# A nanobody interface on nitrogen regulatory protein P-II

Target, nitrogen regulatory protein P-II from an unclassified Bacteroidota bacterium: MKLITLLAIEIYKEDIINILKKAGVMTFSYSKITGYRDNTIEALNSNWFGTEMNESESVFFLAFVQESMVDKVFELTNSFNDAQSSTSHIHIASISVEKTN

Starting nanobody (VHH): QVQLVESGGGLVQAGDSLRLACAASGITERIKYMGWFRQAPGKEREYIARILVILDRPYYADSVKGRYTISRDNAKNTAYLQMNSLKPEDTANYYCAASESPSAKEFEEEWKYWGQGTQVTVSS

Here is the predicted structure of the unmutated complex.
Amino acid sequence: MKLITLLAIEIYKEDIINILKKAGVMTFSYSKITGYRDNTIEALNSNWFGTEMNESESVFFLAFVQESMVDKVFELTNSFNDAQSSTSHIHIASISVEKTN
Amino acid sequence: QVQLVESGGGLVQAGDSLRLACAASGITERIKYMGWFRQAPGKEREYIARILVILDRPYYADSVKGRYTISRDNAKNTAYLQMNSLKPEDTANYYCAASESPSAKEFEEEWKYWGQGTQVTVSS
């Protein structure tokens, strides 16, 4: 059992839903969140934030998945990211679950 | 190894709609994108739209956004271009294309396979 997290700007919400469904992940939860990035001169182009404020409207997804589904979710997520002209990416992680019900 | 055959072009009046089809055959398992370009007389070939096959996710050039819709029928291995509210400036040869590159976007050298083209003429 793995826990997958996906984090992105809110405009990608429907794309993440599509990714999960296409991977066979039929049960997941998501919430609107505030993204934060300090806009100092540290030179990153992966800016979550299109305004003077350091905050952005973002979405966070959680799904418990069988380990066999993980590679497909990553493949679809990476394919989506490669297709965008923007540097704003869906950030995905897989977490090992020590104990679950 | 991939063949693309366009159909559906013709002569229409301004304001009309038209649907182009592109049937793909051959060894298509490596295709990442199907897309459409157009070329008006005396102009360079212009990117119009592409669809990411694995997700059926469409992308559009700004020049046609809101008027054109790209879609795909997986069972028929066919991509479609629905063109609405046609204008005389939409007159061109329309080409279907396919790419094996995961990074293919607007540049025609990123596209490996091309159809023969279908003429769309929009009269005023």
């Amino acid at each position: 059992m793995k826990l997958i997290t996906l984090l992105a700007i809110e405009i990608y919400k429907e794309d993440i839903i599509n990714i999960l469904k296409k991977a066979g992940v039929m049960t997941f939860s998501y919430s609107k969140i505030t993204g934060y990035r300090d806009n100092t001169i540290e030179a990153l182009n992966s800016n979550w934030f299109g305004t003077e404020m350091n905050e952005s409207e973002s979405v966070f997804f959680l799904a418990f998945v069988q380990e066999s589904m993980v590679d497909k979710v990553f493949e679809l997520t990476n394919s989506f990211n490669d297709a965008q002209s923007s540097t704003s990416h869906i950030h995905i992680a897989s977490i090992s679950v020590e104990k679950t019900n | 190894q991939v063949q693309l055959v366009e159909s559906g072009g013709g002569l229409v009046q301004a304001g009309d709609s038209l649907r182009l089809a592109c049937a793909a055959s051959g060894i298509t398992e490596r295709i990442k994108y199907m897309g459409w370009f157009r070329q008006a007389p005396g102009k360079e070939r212009e990117y119009i739209a592409r669809i990411l096959v694995i997700l059926d996710r469409p992308y559009y050039a700004d020049s046609v956004k809101g008027r054109y819709t790209i879609s795909r029928d997986n069972a028929k291995n066919t991509a479609y271009l629905q063109m609405n509210s046609l204008k005389p400036e939409d007159t061109a040869n329309y080409y279907c294309a396919a790419s094996e590159s995961p990074s293919a976007k607007e540049f025609e050298e990123e596209w490996k396979y091309w159809g023969q083209g279908t003429q769309v003429t929009v009269s005023s």

The site comprises the target's helical residues Asp15, Asn18, Ile19, Lys22, Leu76, Ser79, Phe80, Asp82 and Ala83, plus Gln84 and Ser85 in a loop. Residues are numbered sequentially along each chain, without an antibody numbering scheme. All structures and outcomes here are computed, and none has been checked by experiment.

Every swap is in the nanobody. Each variant is built on and compared with the parent sequence, meaning the best design up to that point.

## CDR3

E108P replaces a CDR3 glutamate that has no lasting contact with the target. The substitution is predicted to enhance affinity, and it enters the parent sequence. Pro108 also stays clear of the target, but the nanobody's Tyr33 now rests against target Ala83. Proline restricts the backbone, so it may help indirectly by steadying the loop.

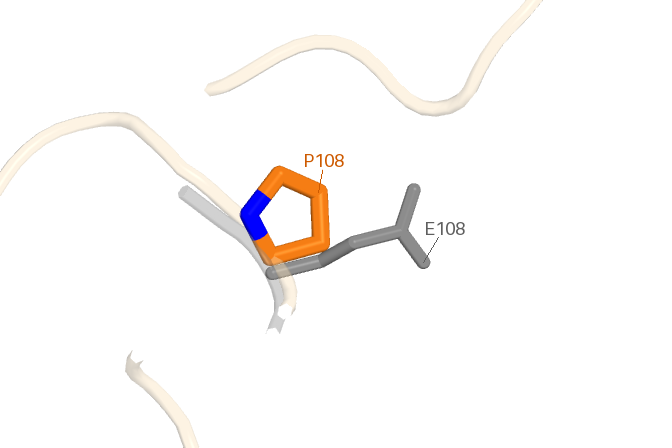
E108P, with no target residue near enough to draw; close-ups show old side chains in gray, new ones in orange and target residues in blue. Here and below, any dashes link polar atoms that lie close in one sampled model; only those that persist from model to model count as bonds in the text.

K105S shortens a CDR3 lysine that hydrogen-bonds to the backbone of target Asp82. The predicted change in binding is a large decrease, so Lys105 stays. Serine makes no persistent contact, and the nanobody's Leu55 loses touch with target Lys22, although its Arg57 lies closer against target Asp15. Serine probably lacks the reach and positive charge that suit the end of this helix, where backbone carbonyls are exposed.

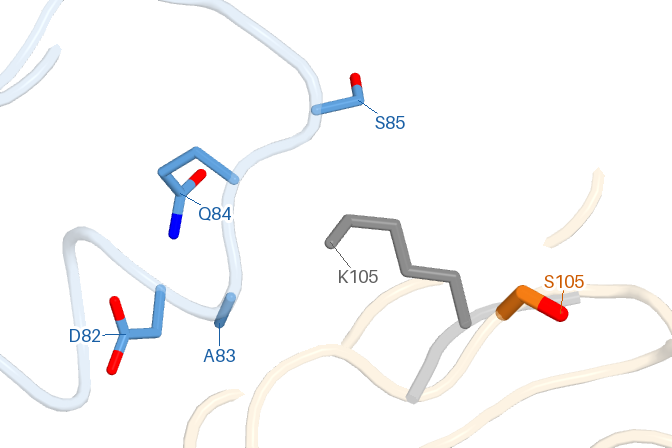
K105S with target Asp82, Ala83, Gln84 and Ser85.

## CDR2 and the helical face

L55E and Y59V come together. Leu55 nestles among target Ile19, Lys22, Leu76 and Phe80, with its backbone hydrogen-bonded to Asn18. Tyr59 lies against target Ala83 and Gln84 and hydrogen-bonds to the latter. Computed binding is far weaker, and the pair is dropped. No reliable bound structure emerges. Putting a carboxylate in a largely nonpolar pocket is a plausible cause, but the two swaps cannot be separated.

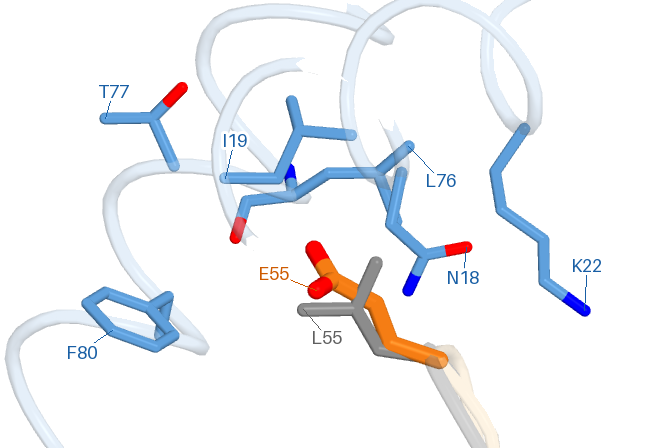
L55E, laid onto the parent's pose, with target Asn18, Ile19, Lys22, Leu76, Thr77 and Phe80.

Y59M alone removes the aromatic ring and hydroxyl that meet target Ala83 and Gln84. The swap is predicted to be roughly neutral and is not kept. Methionine still touches Ala83 but gives up Gln84, and the nanobody's Leu55 again separates from target Lys22. The hydrogen bond to Gln84 appears dispensable.

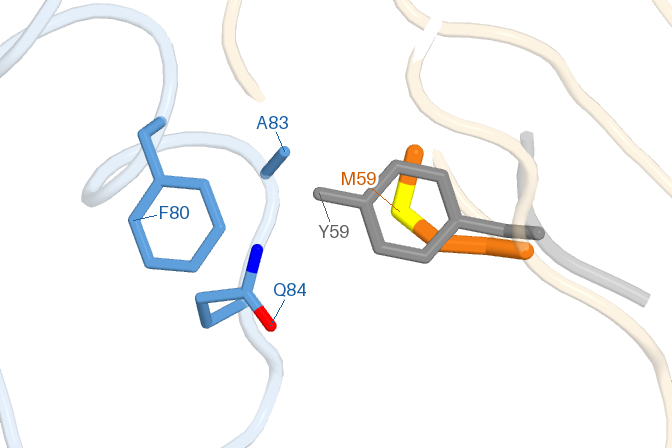
Y59M with target Phe80, Ala83 and Gln84.

The next variant combines Y59M with R57N, which replaces the arginine that forms a salt bridge with target Asp15. The predicted effect is a large loss of binding, and the parent stands. The model cannot place this nanobody with confidence. Because Y59M alone changes little, R57N is the likely cause: asparagine is shorter and uncharged, so it cannot preserve the salt bridge.

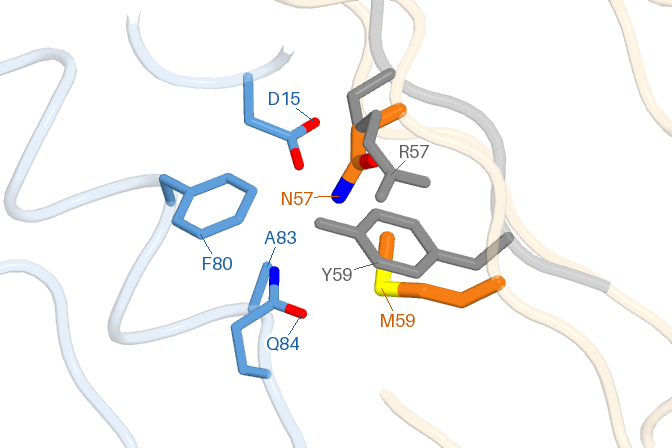
R57N and Y59M with target Asp15, Phe80, Ala83 and Gln84.

L55W puts tryptophan in place of the leucine seated among target Ile19, Lys22, Leu76 and Phe80. Modelled binding is much weaker, and the swap is discarded. There is no dependable pose to inspect. Tryptophan is hydrophobic too, so the result suggests that the pocket selects for size and shape as well.

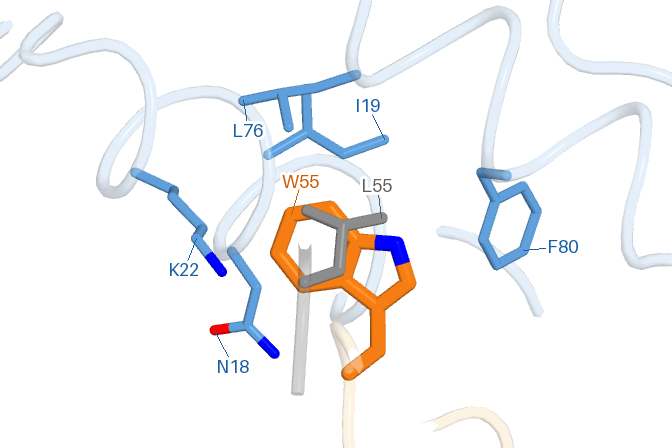
L55W with target Asn18, Ile19, Lys22, Leu76 and Phe80.

## Around Ala83 and Leu76

Y33L changes the CDR1 tyrosine resting on target Ala83, while S103N changes a CDR3 serine that only grazes target Asp82. The pair is predicted to leave affinity about the same and is not adopted. Leu33 has no stable contact, and Asn103 remains marginal. The nanobody's Leu52 now reaches target Ala83 and its Pro102 meets target Asp82, which may offset the lost contact.

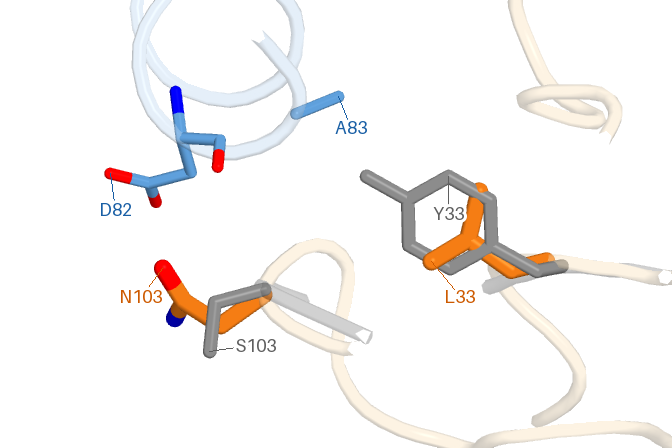
Y33L and S103N with target Asp82 and Ala83.

I54V trims the isoleucine lying against target Glu75 and Leu76, and L55Y puts an aromatic ring in place of the neighboring pocket leucine. The computed change is a steep drop in binding, so neither is retained here. The bound arrangement becomes uncertain. L55Y is the stronger suspect by analogy with L55W, though this variant does not isolate it.

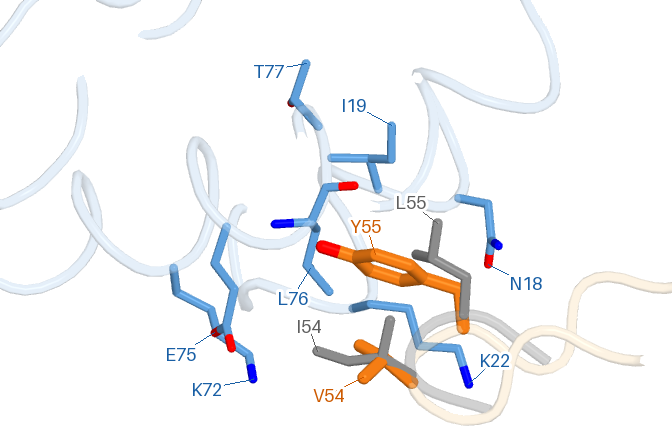
I54V and L55Y, laid onto the parent's pose, with target residues including Ile19, Lys22, Glu75 and Leu76.

I54N makes the side chain beside target Glu75 and Leu76 polar. It comes with K105Q, which removes the charge from the lysine bonded to the backbone of target Asp82. The model gives far weaker binding, and the parent is unchanged. No convincing complex forms. Either swap could be responsible, since asparagine is a poor partner for a leucine surface and replacing Lys105 has already been costly.

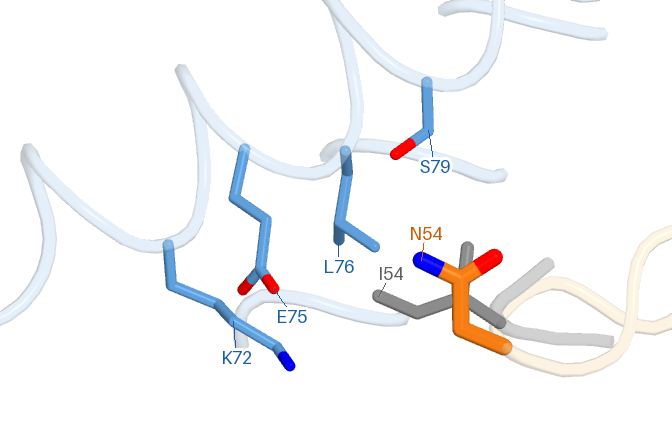
I54N, laid onto the parent's pose, with target Lys72, Glu75, Leu76 and Ser79.

L52S and L55T replace two CDR2 leucines, the first touching target Ser79 and the second filling the pocket by target Ile19 and Phe80. Together they are predicted to reduce affinity sharply, and both are set aside. The model finds no trustworthy placement. Two smaller, polar side chains probably cover too little of the helical face, though each one's share is unknown.

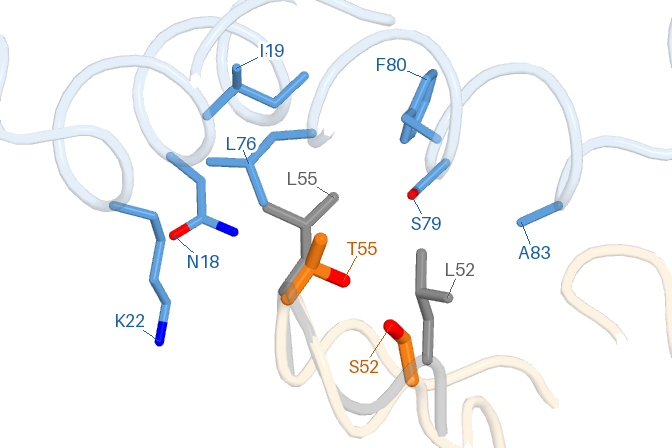
L52S and L55T, laid onto the parent's pose, with target residues including Ile19, Leu76, Ser79 and Phe80.

Y33F removes the hydroxyl from the tyrosine on target Ala83, and Y59E puts an acid in place of the tyrosine spanning target Ala83 and Gln84. The predicted change in binding is essentially none, and the parent stands. Phe33 keeps its contact, while Glu59 holds none. The nanobody's Arg57 settles against target Asp15 and Phe80, perhaps compensating, as its Leu55 leaves target Lys22 and its Lys105 loses the bond to target Asp82. That bond alone therefore seems insufficient to explain the K105S result.

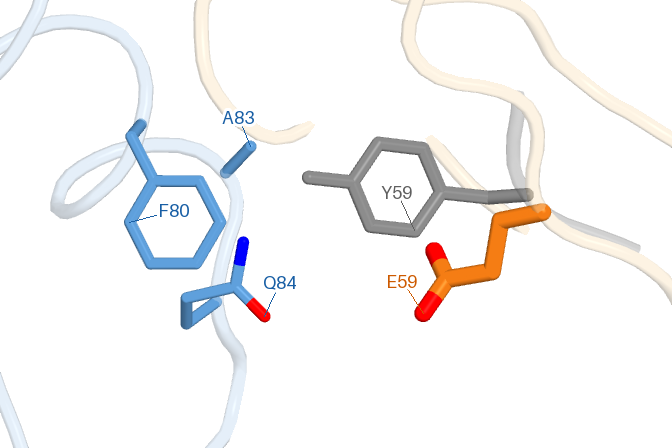
Y59E with target Phe80, Ala83 and Gln84.

I54V returns, shortening the side chain on target Glu75 and Leu76, this time with S103A at the serine that brushes target Asp82. Computed binding is tighter, and both swaps join the parent sequence. Val54 keeps only the Leu76 contact, and Ala103 has no regular partner. The nanobody's Pro102 now meets target Asp82, and its Lys105 leans on target Ala83. CDR3 may be seated more closely, but neither swap can take the credit alone. Valine's acceptance here also points to L55Y as the problem in the earlier pair.

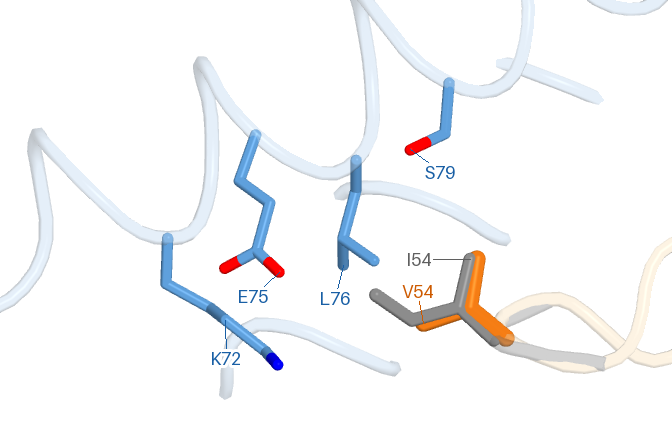
I54V with target Lys72, Glu75, Leu76 and Ser79.

Y33M replaces the ring on target Ala83 with a flexible chain, and P102A replaces the proline against target Asp82. The pair is predicted to enhance affinity and is carried forward. Met33 retains the Ala83 contact, which the nanobody's Leu52 now shares. Ala102 sits against target Ser79 and forms a backbone-to-backbone hydrogen bond with Ala83. Unlike proline, alanine has a backbone NH to donate, which may explain the gain, although Y33M could also contribute.

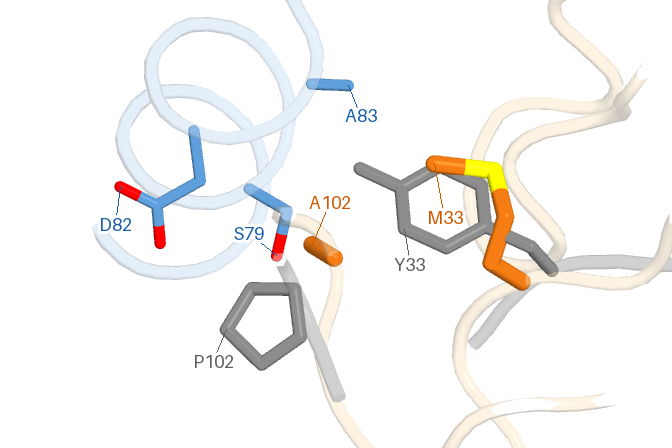
Y33M and P102A with target Ser79, Asp82 and Ala83.

## The far end of CDR3 and the Gln84 edge

W111Y and K112D alter two CDR3 residues with no sustained target contact. The computed change in binding is negligible, so they are not kept. Both new side chains also stay off the target. The nanobody's Glu106 gains a hydrogen bond to target Ser85 while its Leu52 loses target Ser79, and these shifts may cancel.

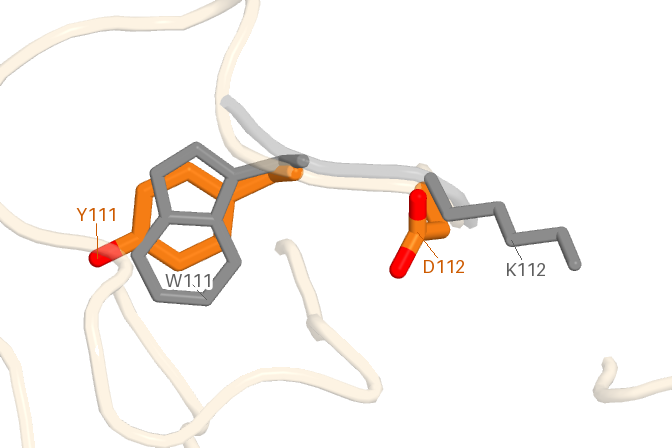
W111Y and K112D, with no target residue near enough to draw.

Y59R places a long, positive side chain where tyrosine contacts target Ala83 and Gln84. Modelled binding is far weaker, and Tyr59 stays. Arginine still hydrogen-bonds to Gln84 but loses the close fit against both residues, while the nanobody's Arg57 draws closer to target Asp15. Lost contact explains little, because the Glu59 variant lost more on an earlier parent without a penalty. Added positive charge near the nanobody's Arg50 and Arg57 is one possible cause.

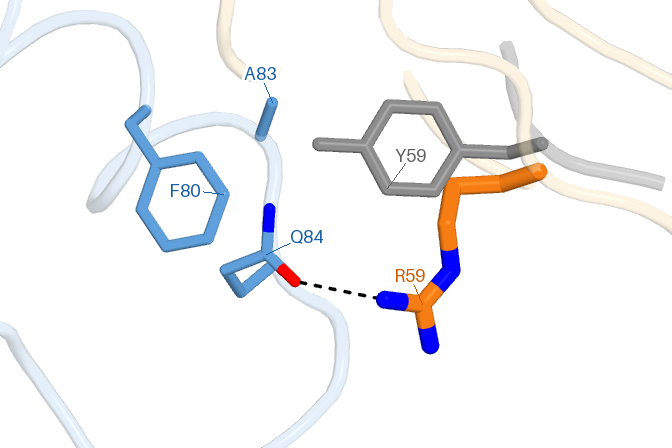
Y59R with target Phe80, Ala83 and Gln84.

K112D alone reverses the charge of a residue with no steady partner on the target. The swap is predicted to be neutral for affinity, and the parent is retained. Aspartate makes no lasting contact either, consistent with a position outside the interface.

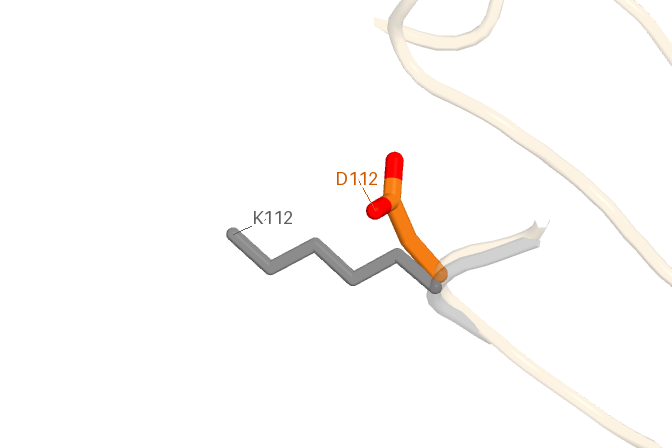
K112D, with no target residue within drawing range.

E109S and W111Y remove a charge and shrink a ring at two CDR3 positions that do not engage the target. Computed binding is about unchanged, and neither is adopted. The new residues remain uninvolved, and the nanobody's Leu52 loses its contact with target Ser79 at no evident cost.

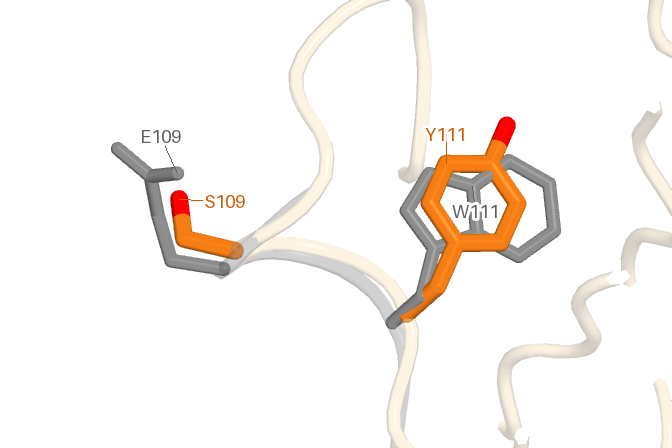
E109S and W111Y, with no target residue close enough to show.

## The resulting interface

The best design carries Y33M, I54V, P102A, S103A and E108P. It has a confidently modelled interface and is predicted to bind far better than the starting nanobody.

Final sequence: QVQLVESGGGLVQAGDSLRLACAASGITERIKMMGWFRQAPGKEREYIARILVVLDRPYYADSVKGRYTISRDNAKNTAYLQMNSLKPEDTANYYCAASESAAAKEFPEEWKYWGQGTQVTVSS

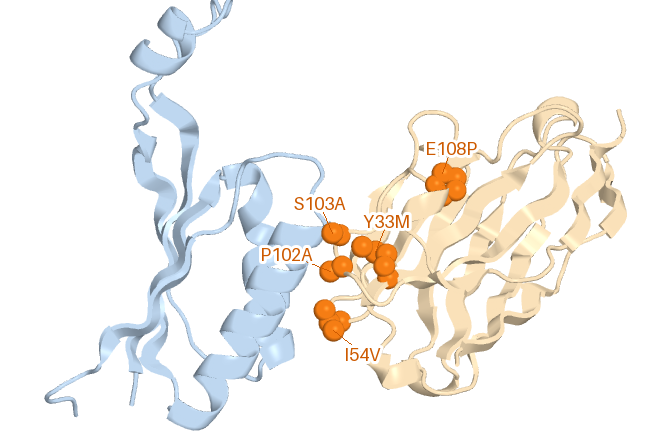
The final complex, with the target in pale blue, the nanobody in pale orange and side chains that differ from the start as orange spheres.

## What the target wants

The predictions favor a CDR2 anchor with leucine at 55, fitted among target Ile19, Lys22, Leu76 and Phe80. Aliphatic residues flank it, with Val54 on target Leu76 and Leu52 on target Ser79 and Ala83. The nanobody's Asp56 and Arg57 form salt bridges with target Lys22 and Asp15, and its Arg50 hydrogen-bonds to the backbone of target Ala83. Asp56 and Arg50 are never varied, so their importance is untested.

Near target Asp82 and Ala83, the favored nanobody has a long, positive Lys105, small alanines at 102 and 103, and methionine at 33, with Pro108 possibly steadying CDR3. Position 59 keeps tyrosine but tolerates methionine, as well as glutamate when paired with Y33F. The swaps at 109, 111 and 112 make little difference.

The predictions argue against arginine at 59 and against losing Arg57 or Lys105. Every variant that replaces Leu55 fares much worse, whether the new side chain is bulky, acidic or small and polar. Polar residues at 52 and 54 are also suspect, though they appear only alongside other swaps.